# Fitting a nanobody to a secreted protein from Kriegella aquimaris

A loop tryptophan is the landmark of this site on the target, a predicted secreted protein from Kriegella aquimaris. The site also takes in a short helix and strands bearing leucines and charged side chains. The binder is a 113-residue nanobody. All structures and binding effects here are computed, so experiments might show something different.

Target sequence: MGTLYFLNVEYTEKDSGKTIVLETVPFEFAVKLDENSTTGYLWEIAALPDHIKLVKKDLVLPKSRMAGATNSRIFEFSVKEKVAGRLGLNNCRPWDNNDIVDSFVLDFAIN

Starting nanobody: EVQLVESGGGVVQPGGSLRLSCVASRIMFIGYFQAWYRQTPGNQRDWLATIYFTGLEWYADSVKGRFTVSRDNAKNTVYLQMNSLRPEDTALYYCRDFDPEYWGQGTLVTVSS

In silico complex, binder last:
Amino acid sequence: MGTLYFLNVEYTEKDSGKTIVLETVPFEFAVKLDENSTTGYLWEIAALPDHIKLVKKDLVLPKSRMAGATNSRIFEFSVKEKVAGRLGLNNCRPWDNNDIVDSFVLDFAIN
Amino acid sequence: EVQLVESGGGVVQPGGSLRLSCVASRIMFIGYFQAWYRQTPGNQRDWLATIYFTGLEWYADSVKGRFTVSRDNAKNTVYLQMNSLRPEDTALYYCRDFDPEYWGQGTLVTVSS
């Protein structure tokens, strides 16, 4: 097979609260979280540090899987300058005053 | 380059009905969730209804029973059927796509005798 498979850094629920020290830029990463979209609770960005850009936001439905019957919410980010700050995501009903049922955070640090 | 376009607004008497449409202005796939909001001058946009691509619907209490959201996937169009309209429904009506996040420019609904 002549196609290169690109490895991306992917964070999931188990990574919430981690500190990410940016040694080099550009840095690209994804956050992949379970989402019970049929209840109306969606992951949304609550805090986005300067210089971190959202590149893509996707919802991937389970094909024929029965593992919890939940969707995967995927956020892809690109960081082109070193940054410090908190990336925060909330699982909430964004149309109904953000009743928050879960959160995810990554803390970016320089040095 | 992607834009949502609302239409169907106008002037209607109390008790009347209107159907609003929201369509993508270019070839795109509407995301999995769309919502309708409305706004009066000086106020924040108020959420009215949300629809999931499977047909699940959520409504604000203020419009439940009077408004119905629906979706035609073949036409990339979301509708808001508004019945039993009242003067307090006078507003600029917006559609929102969550994934990706886009807003329309709005369509004006005026309910007056």

Numbering is sequential along each chain and follows no antibody scheme. Initially, binder F33, W47, T50, W58 and F98 surround that tryptophan, target W95. Binder R96 forms a salt bridge with target E44, and binder D99 with target K57 and R73.

## Round 1: Y32→P + T50→R + R96→L

This variant is predicted to behave as a poorer binder, and has no reliable pose. The substitutions replace a CDR1 ring lying against target L59, put a long cation beside target W95, and remove CDR3's salt bridge to target E44. Any of these could be responsible.

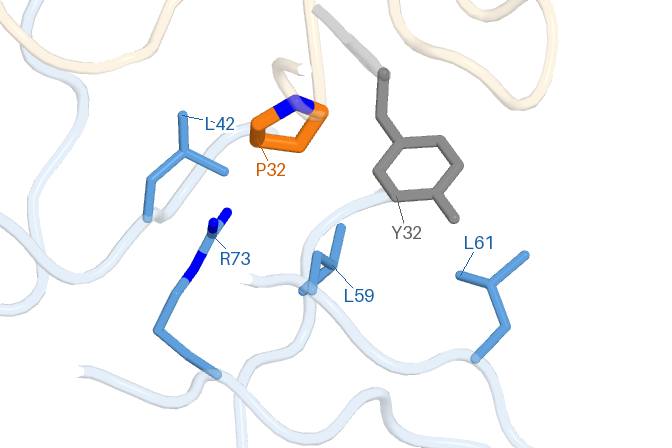
Y32→P laid onto the earlier pose, with the old side chain gray, the new one orange, and target L42, L59, L61 and R73 blue. These views use one predicted model apiece and draw its polar contacts as dashes; only those that persist from model to model count as bonds in the text.

## Round 2: G31→I + Y52→L + P100→F

These changes enhance predicted binding, and all are carried forward. In CDR3, F100 reaches target D58 and L59, where proline had no lasting contact. In CDR2, L52 keeps target T38 but gives up S37 and a hydrogen bond to N71. Binder I31, like the glycine, finds no steady partner. The new aromatic packing plausibly helps, as may a new backbone hydrogen bond from binder F98 to target K57, but no substitution is tested alone.

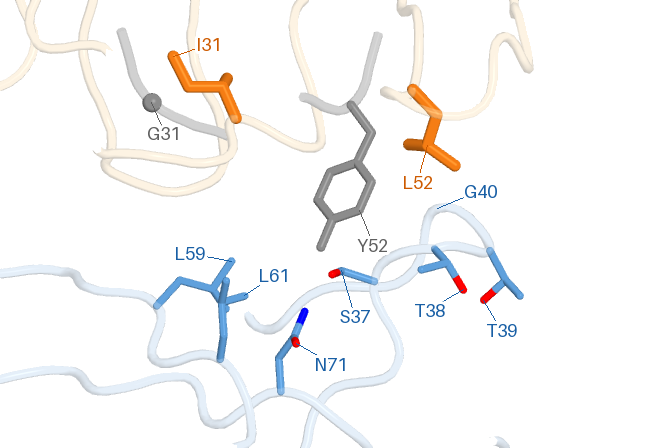
Y52→L and G31→I, with target S37, T38, L59 and N71.

## Round 3: T50→W + D99→S + F100→E

Against the best design so far, this variant's modelled binding is far worse, and its placement is uncertain. Serine cannot keep the salt bridge to target R73, glutamate brings negative charge toward target D58, and tryptophan may crowd target W95.

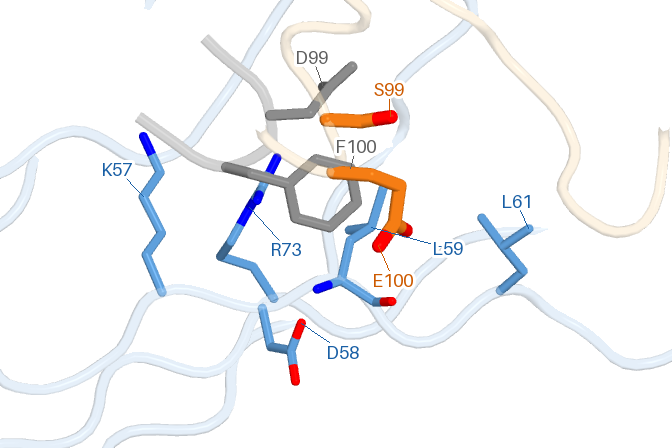
D99→S and F100→E, with target K57, D58, L59 and R73.

## Round 4: W58→Y + F98→Y

With these substitutions, the nanobody is expected to bind about as tightly, and the pair is set aside. Binder Y58 adds a hydrogen bond to target R93 but leaves G40, while binder Y98 still lies against target L42, P94 and W95. The pose shifts and the salt bridge to target R73 disappears, so gains and losses may cancel.

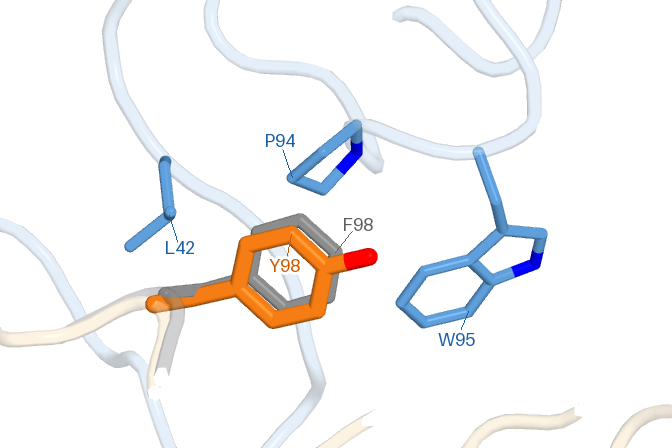
F98→Y with target L42, P94 and W95, the old binder laid onto the new pose.

## Round 5: Y32→H + T50→R

The computed verdict is strongly destabilizing for binding, with no dependable pose. Histidine offers less surface than the tyrosine that spanned target S37, L59 and L61. Arginine again replaces the small threonine beside target W95, but both its appearances accompany a loss of binder Y32, so the effects cannot be separated.

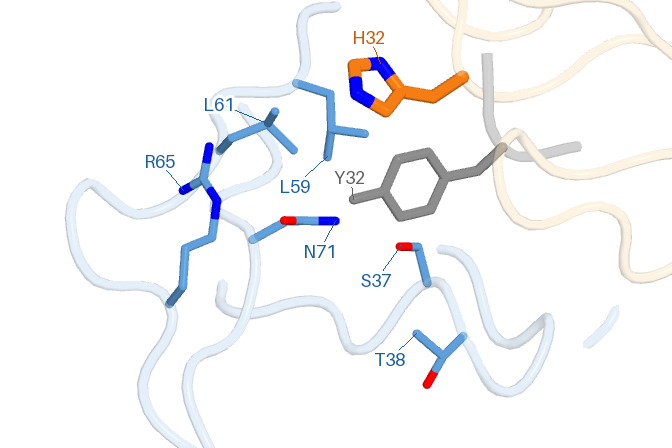
Y32→H, with target S37, T38, L59 and L61.

## Round 6: T54→Y + F100→E

This variant behaves as a weaker binder in prediction and cannot be placed confidently. Binder T54, in CDR2, had no steady contact, whereas F100 rested on target D58 and L59. A carboxylate probably suits that acidic and nonpolar pair poorly, although the added tyrosine may also cost something.

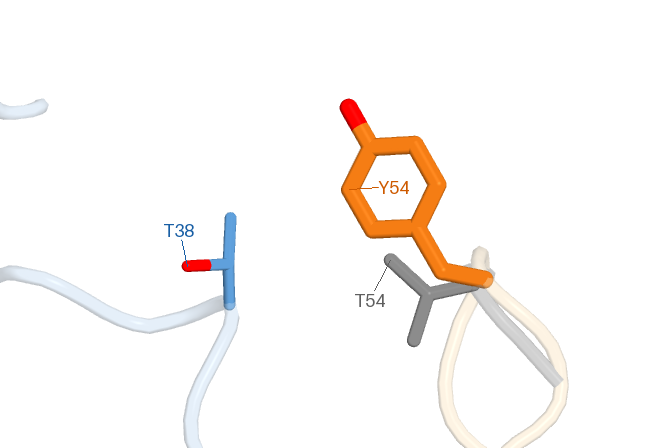
T54→Y laid onto the earlier pose, with target T38.

## Round 7: F98→L

This single change impairs predicted binding and leaves the pose unresolved. The CDR3 phenylalanine lay against target L42, P94 and W95. Leucine is also hydrophobic, so the loss suggests that this patch prefers a flat ring, a common partner for proline and tryptophan.

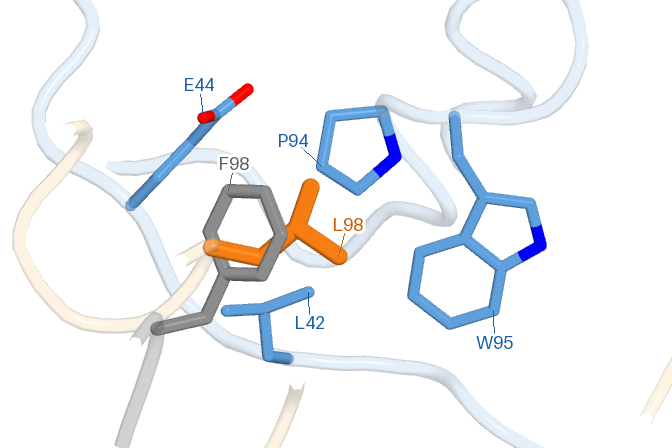
F98→L, with target L42, P94 and W95.

## Round 8: R96→D + F98→W

Compared with the best design so far, binding is computed to be worse, and no trustworthy pose emerges. Binder R96 only grazed target E44, but aspartate could repel it. Tryptophan stays aromatic yet may be too large for the space by target L42, P94 and W95.

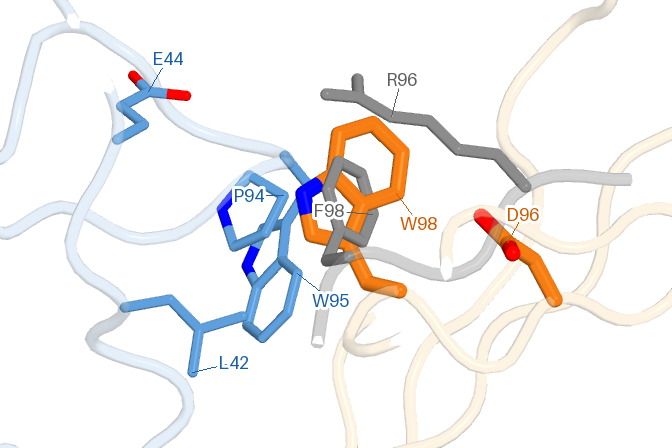
F98→W and R96→D, with target L42, E44, P94 and W95.

## Round 9: F33→V

With F33→V, the nanobody is expected to bind more tightly, and valine is carried forward. This CDR1 position keeps target L42 and W95 while releasing S37 and G40, and binder F29 now reaches target L61. The smaller side chain may let the loop settle better, even though a hydrogen bond to target K57 and the salt bridge to R73 are lost.

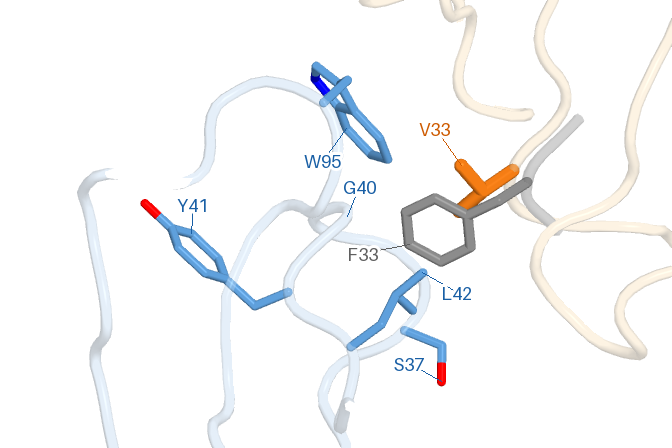
F33→V, with target S37, G40, L42 and W95.

## Round 10: Y32→S + W58→R

The predicted verdict is a large loss of binding, without a credible pose. Serine is too short to cover target S37, T38, L59 and L61 as tyrosine did. Arginine replaces a ring that lay against target R93 and W95, and may be repelled by the former.

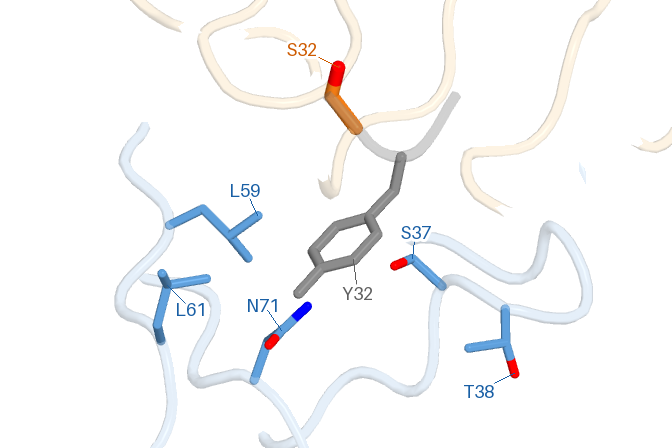
Y32→S, with target S37, T38, L59 and L61.

## Round 11: W58→Y + E101→D

This variant is modelled as an improved binder, and both substitutions are kept. Binder Y58 stays against target W95, and hydrogen-bonds to R93. In CDR3, the shorter D101 retains the salt bridge to target K57 and remains near the like-charged E44. Hydrogen bonds also form from binder Y32 to target N71 and from the binder's F98 backbone to target K57. Better polar pairing may explain the gain, which belongs to the pair.

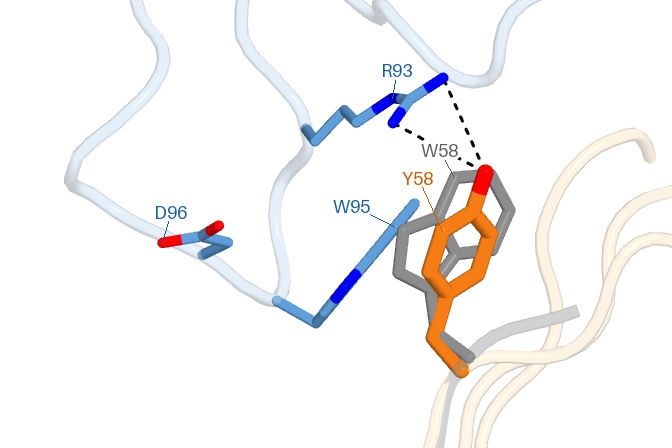
W58→Y, with target R93, W95 and D96.

## Round 12: F53→P + F98→Y

These changes impair computed binding. Binder Y98 keeps the phenylalanine's contacts and adds target L42. In CDR2, P53 touches target T38, where F53 had no steady partner. Meanwhile binder Y32 loses target S37, T38 and its hydrogen bond to N71, a possible source of the decline.

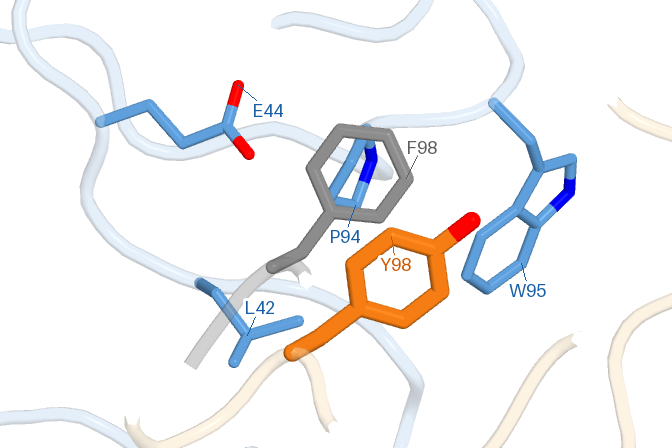
F98→Y, with target L42, P94 and W95.

## Round 13: F53→P

Judged against the best design so far, proline alone is predicted to bind worse. It again meets target T38, and binder Y32 loses the same contacts. The previous decline therefore need not involve Y98. Proline may reshape CDR2, gaining a local contact at the expense of more useful ones in CDR1.

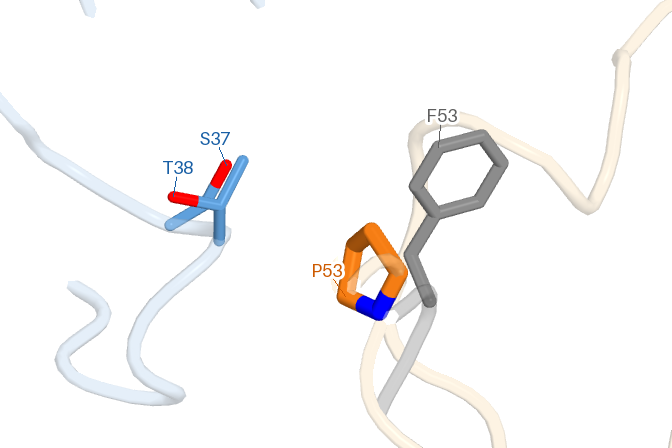
F53→P, with target S37 and T38.

## Round 14: D99→N

With D99→N, the nanobody is expected to bind less tightly. In the best design so far, D99 again forms a salt bridge with target R73. Asparagine preserves the backbone hydrogen bond but replaces the bridge with a neutral hydrogen bond, and binder F98 loses its bond to target K57. The charge seems worth keeping here, despite nearby target E35.

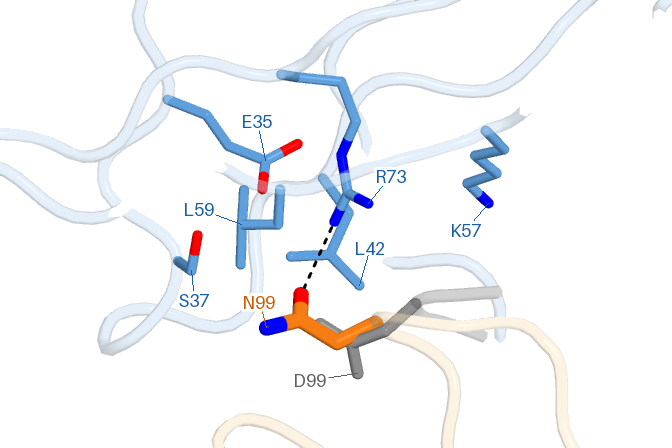
D99→N, with target E35, K57 and R73.

## Round 15: T50→I + L52→I + F100→Q

The modelled verdict is severely destabilizing for binding. Both isoleucines still touch target W95, but binder F98 no longer does. Glutamine only brushes the strand where phenylalanine rested on target D58. Weakened CDR3 packing may outweigh the new CDR2 contacts with target T38 and T39.

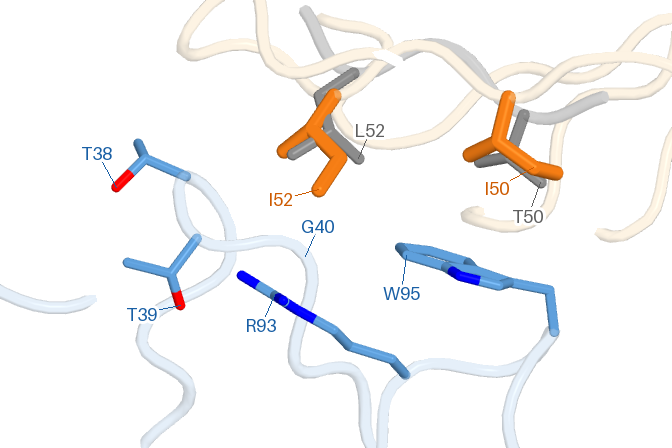
L52→I and T50→I, with target T38, T39, G40 and W95.

## Round 16: M28→I + L56→D

This variant is predicted to behave as a better binder, and both substitutions are carried forward. Neither position 28 in CDR1 nor 56 in CDR2 holds a steady target contact, before or after. Binder F29 regains target L61 and binder V33 adds target P94, but the contacts do not reveal how the substitutions help.

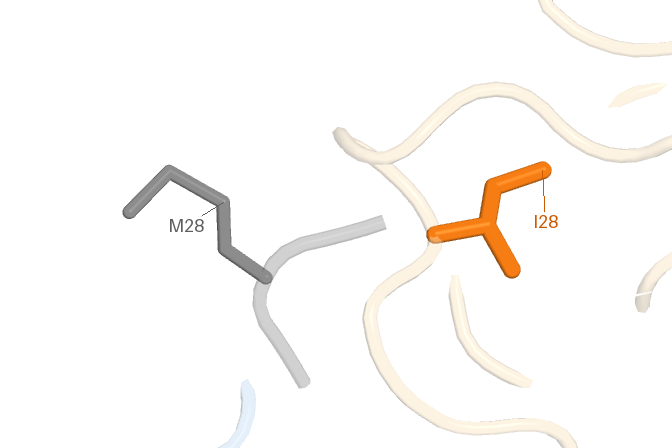
M28→I, the old binder laid onto the new pose, with no target residue near enough to draw.

## Round 17: V33→L + F98→L + D99→Q

Together these changes impair predicted binding. Binder L33 loses target P94 and W95, binder L98 loses target P94 and the bond to K57, and glutamine cannot form the salt bridge to target R73. This agrees with rounds 7 and 14, leaving the effect of L33 itself unknown.

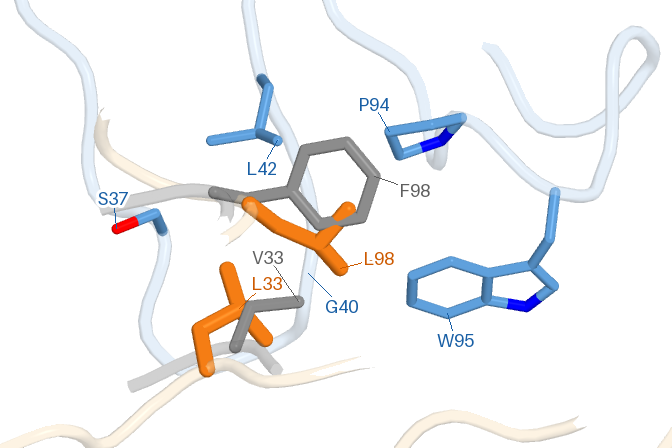
V33→L and F98→L with target L42, P94 and W95, the old binder laid onto the new pose.

## Round 18: Y32→L + D99→T

Set against the best design so far, computed binding is worse, and the pose shifts. Leucine keeps none of tyrosine's contacts with target S37, T38, L59 and N71. Threonine retains only the backbone hydrogen bond to target R73. Either loss could matter.

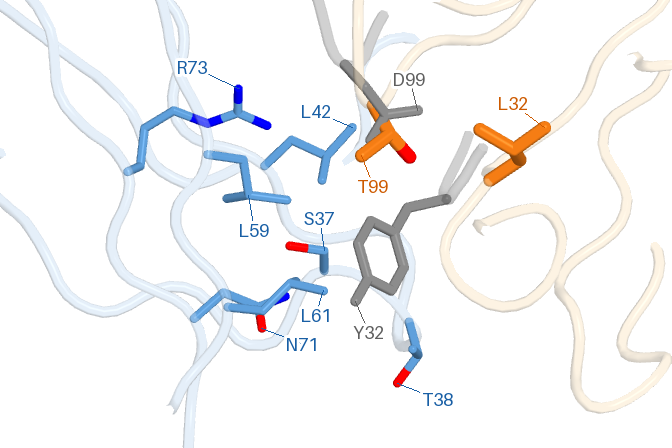
Y32→L and D99→T, with target S37, T38, L59, N71 and R73.

## The resulting design

The best design overall comes from round 16 and carries M28→I + G31→I + F33→V + Y52→L + L56→D + W58→Y + P100→F + E101→D. Its predicted binding is far better than the starting nanobody's, with moderate confidence in the modelled interface.

Final sequence: EVQLVESGGGVVQPGGSLRLSCVASRIIFIIYVQAWYRQTPGNQRDWLATILFTGDEYYADSVKGRFTVSRDNAKNTVYLQMNSLRPEDTALYYCRDFDFDYWGQGTLVTVSS

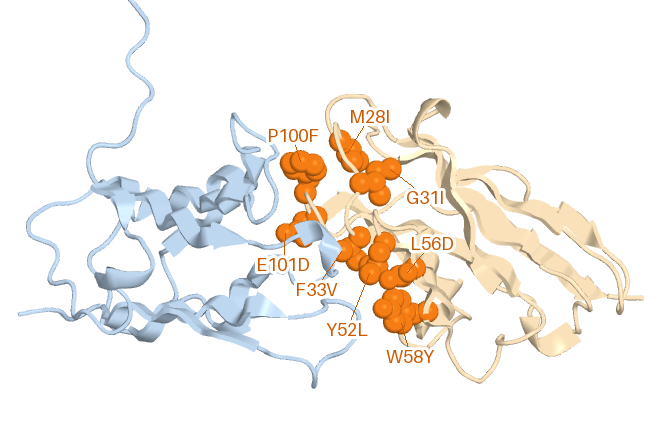
The whole final complex, with the target pale blue, the binder pale orange, and side chains that differ from the start as orange spheres.

## What this target wants from a binder

The predictions favor enclosing target W95 with compact side chains at binder V33, T50 and L52 and rings at W47, Y58 and F98. They also favor tyrosine at binder position 32, spanning the target's helix and L59 while hydrogen-bonding to N71, and phenylalanine at binder position 100, against target D58 and L59. Acidic binder residues at 99 and 101 complement target R73 and K57.

The clearest things to avoid in the binder are leucine at 98, proline at 53 and loss of charge at 99, each predicted to weaken binding on its own. Replacing Y32, enlarging T50 or making F100 polar also accompanies poorer predictions, although that evidence comes only from combined substitutions.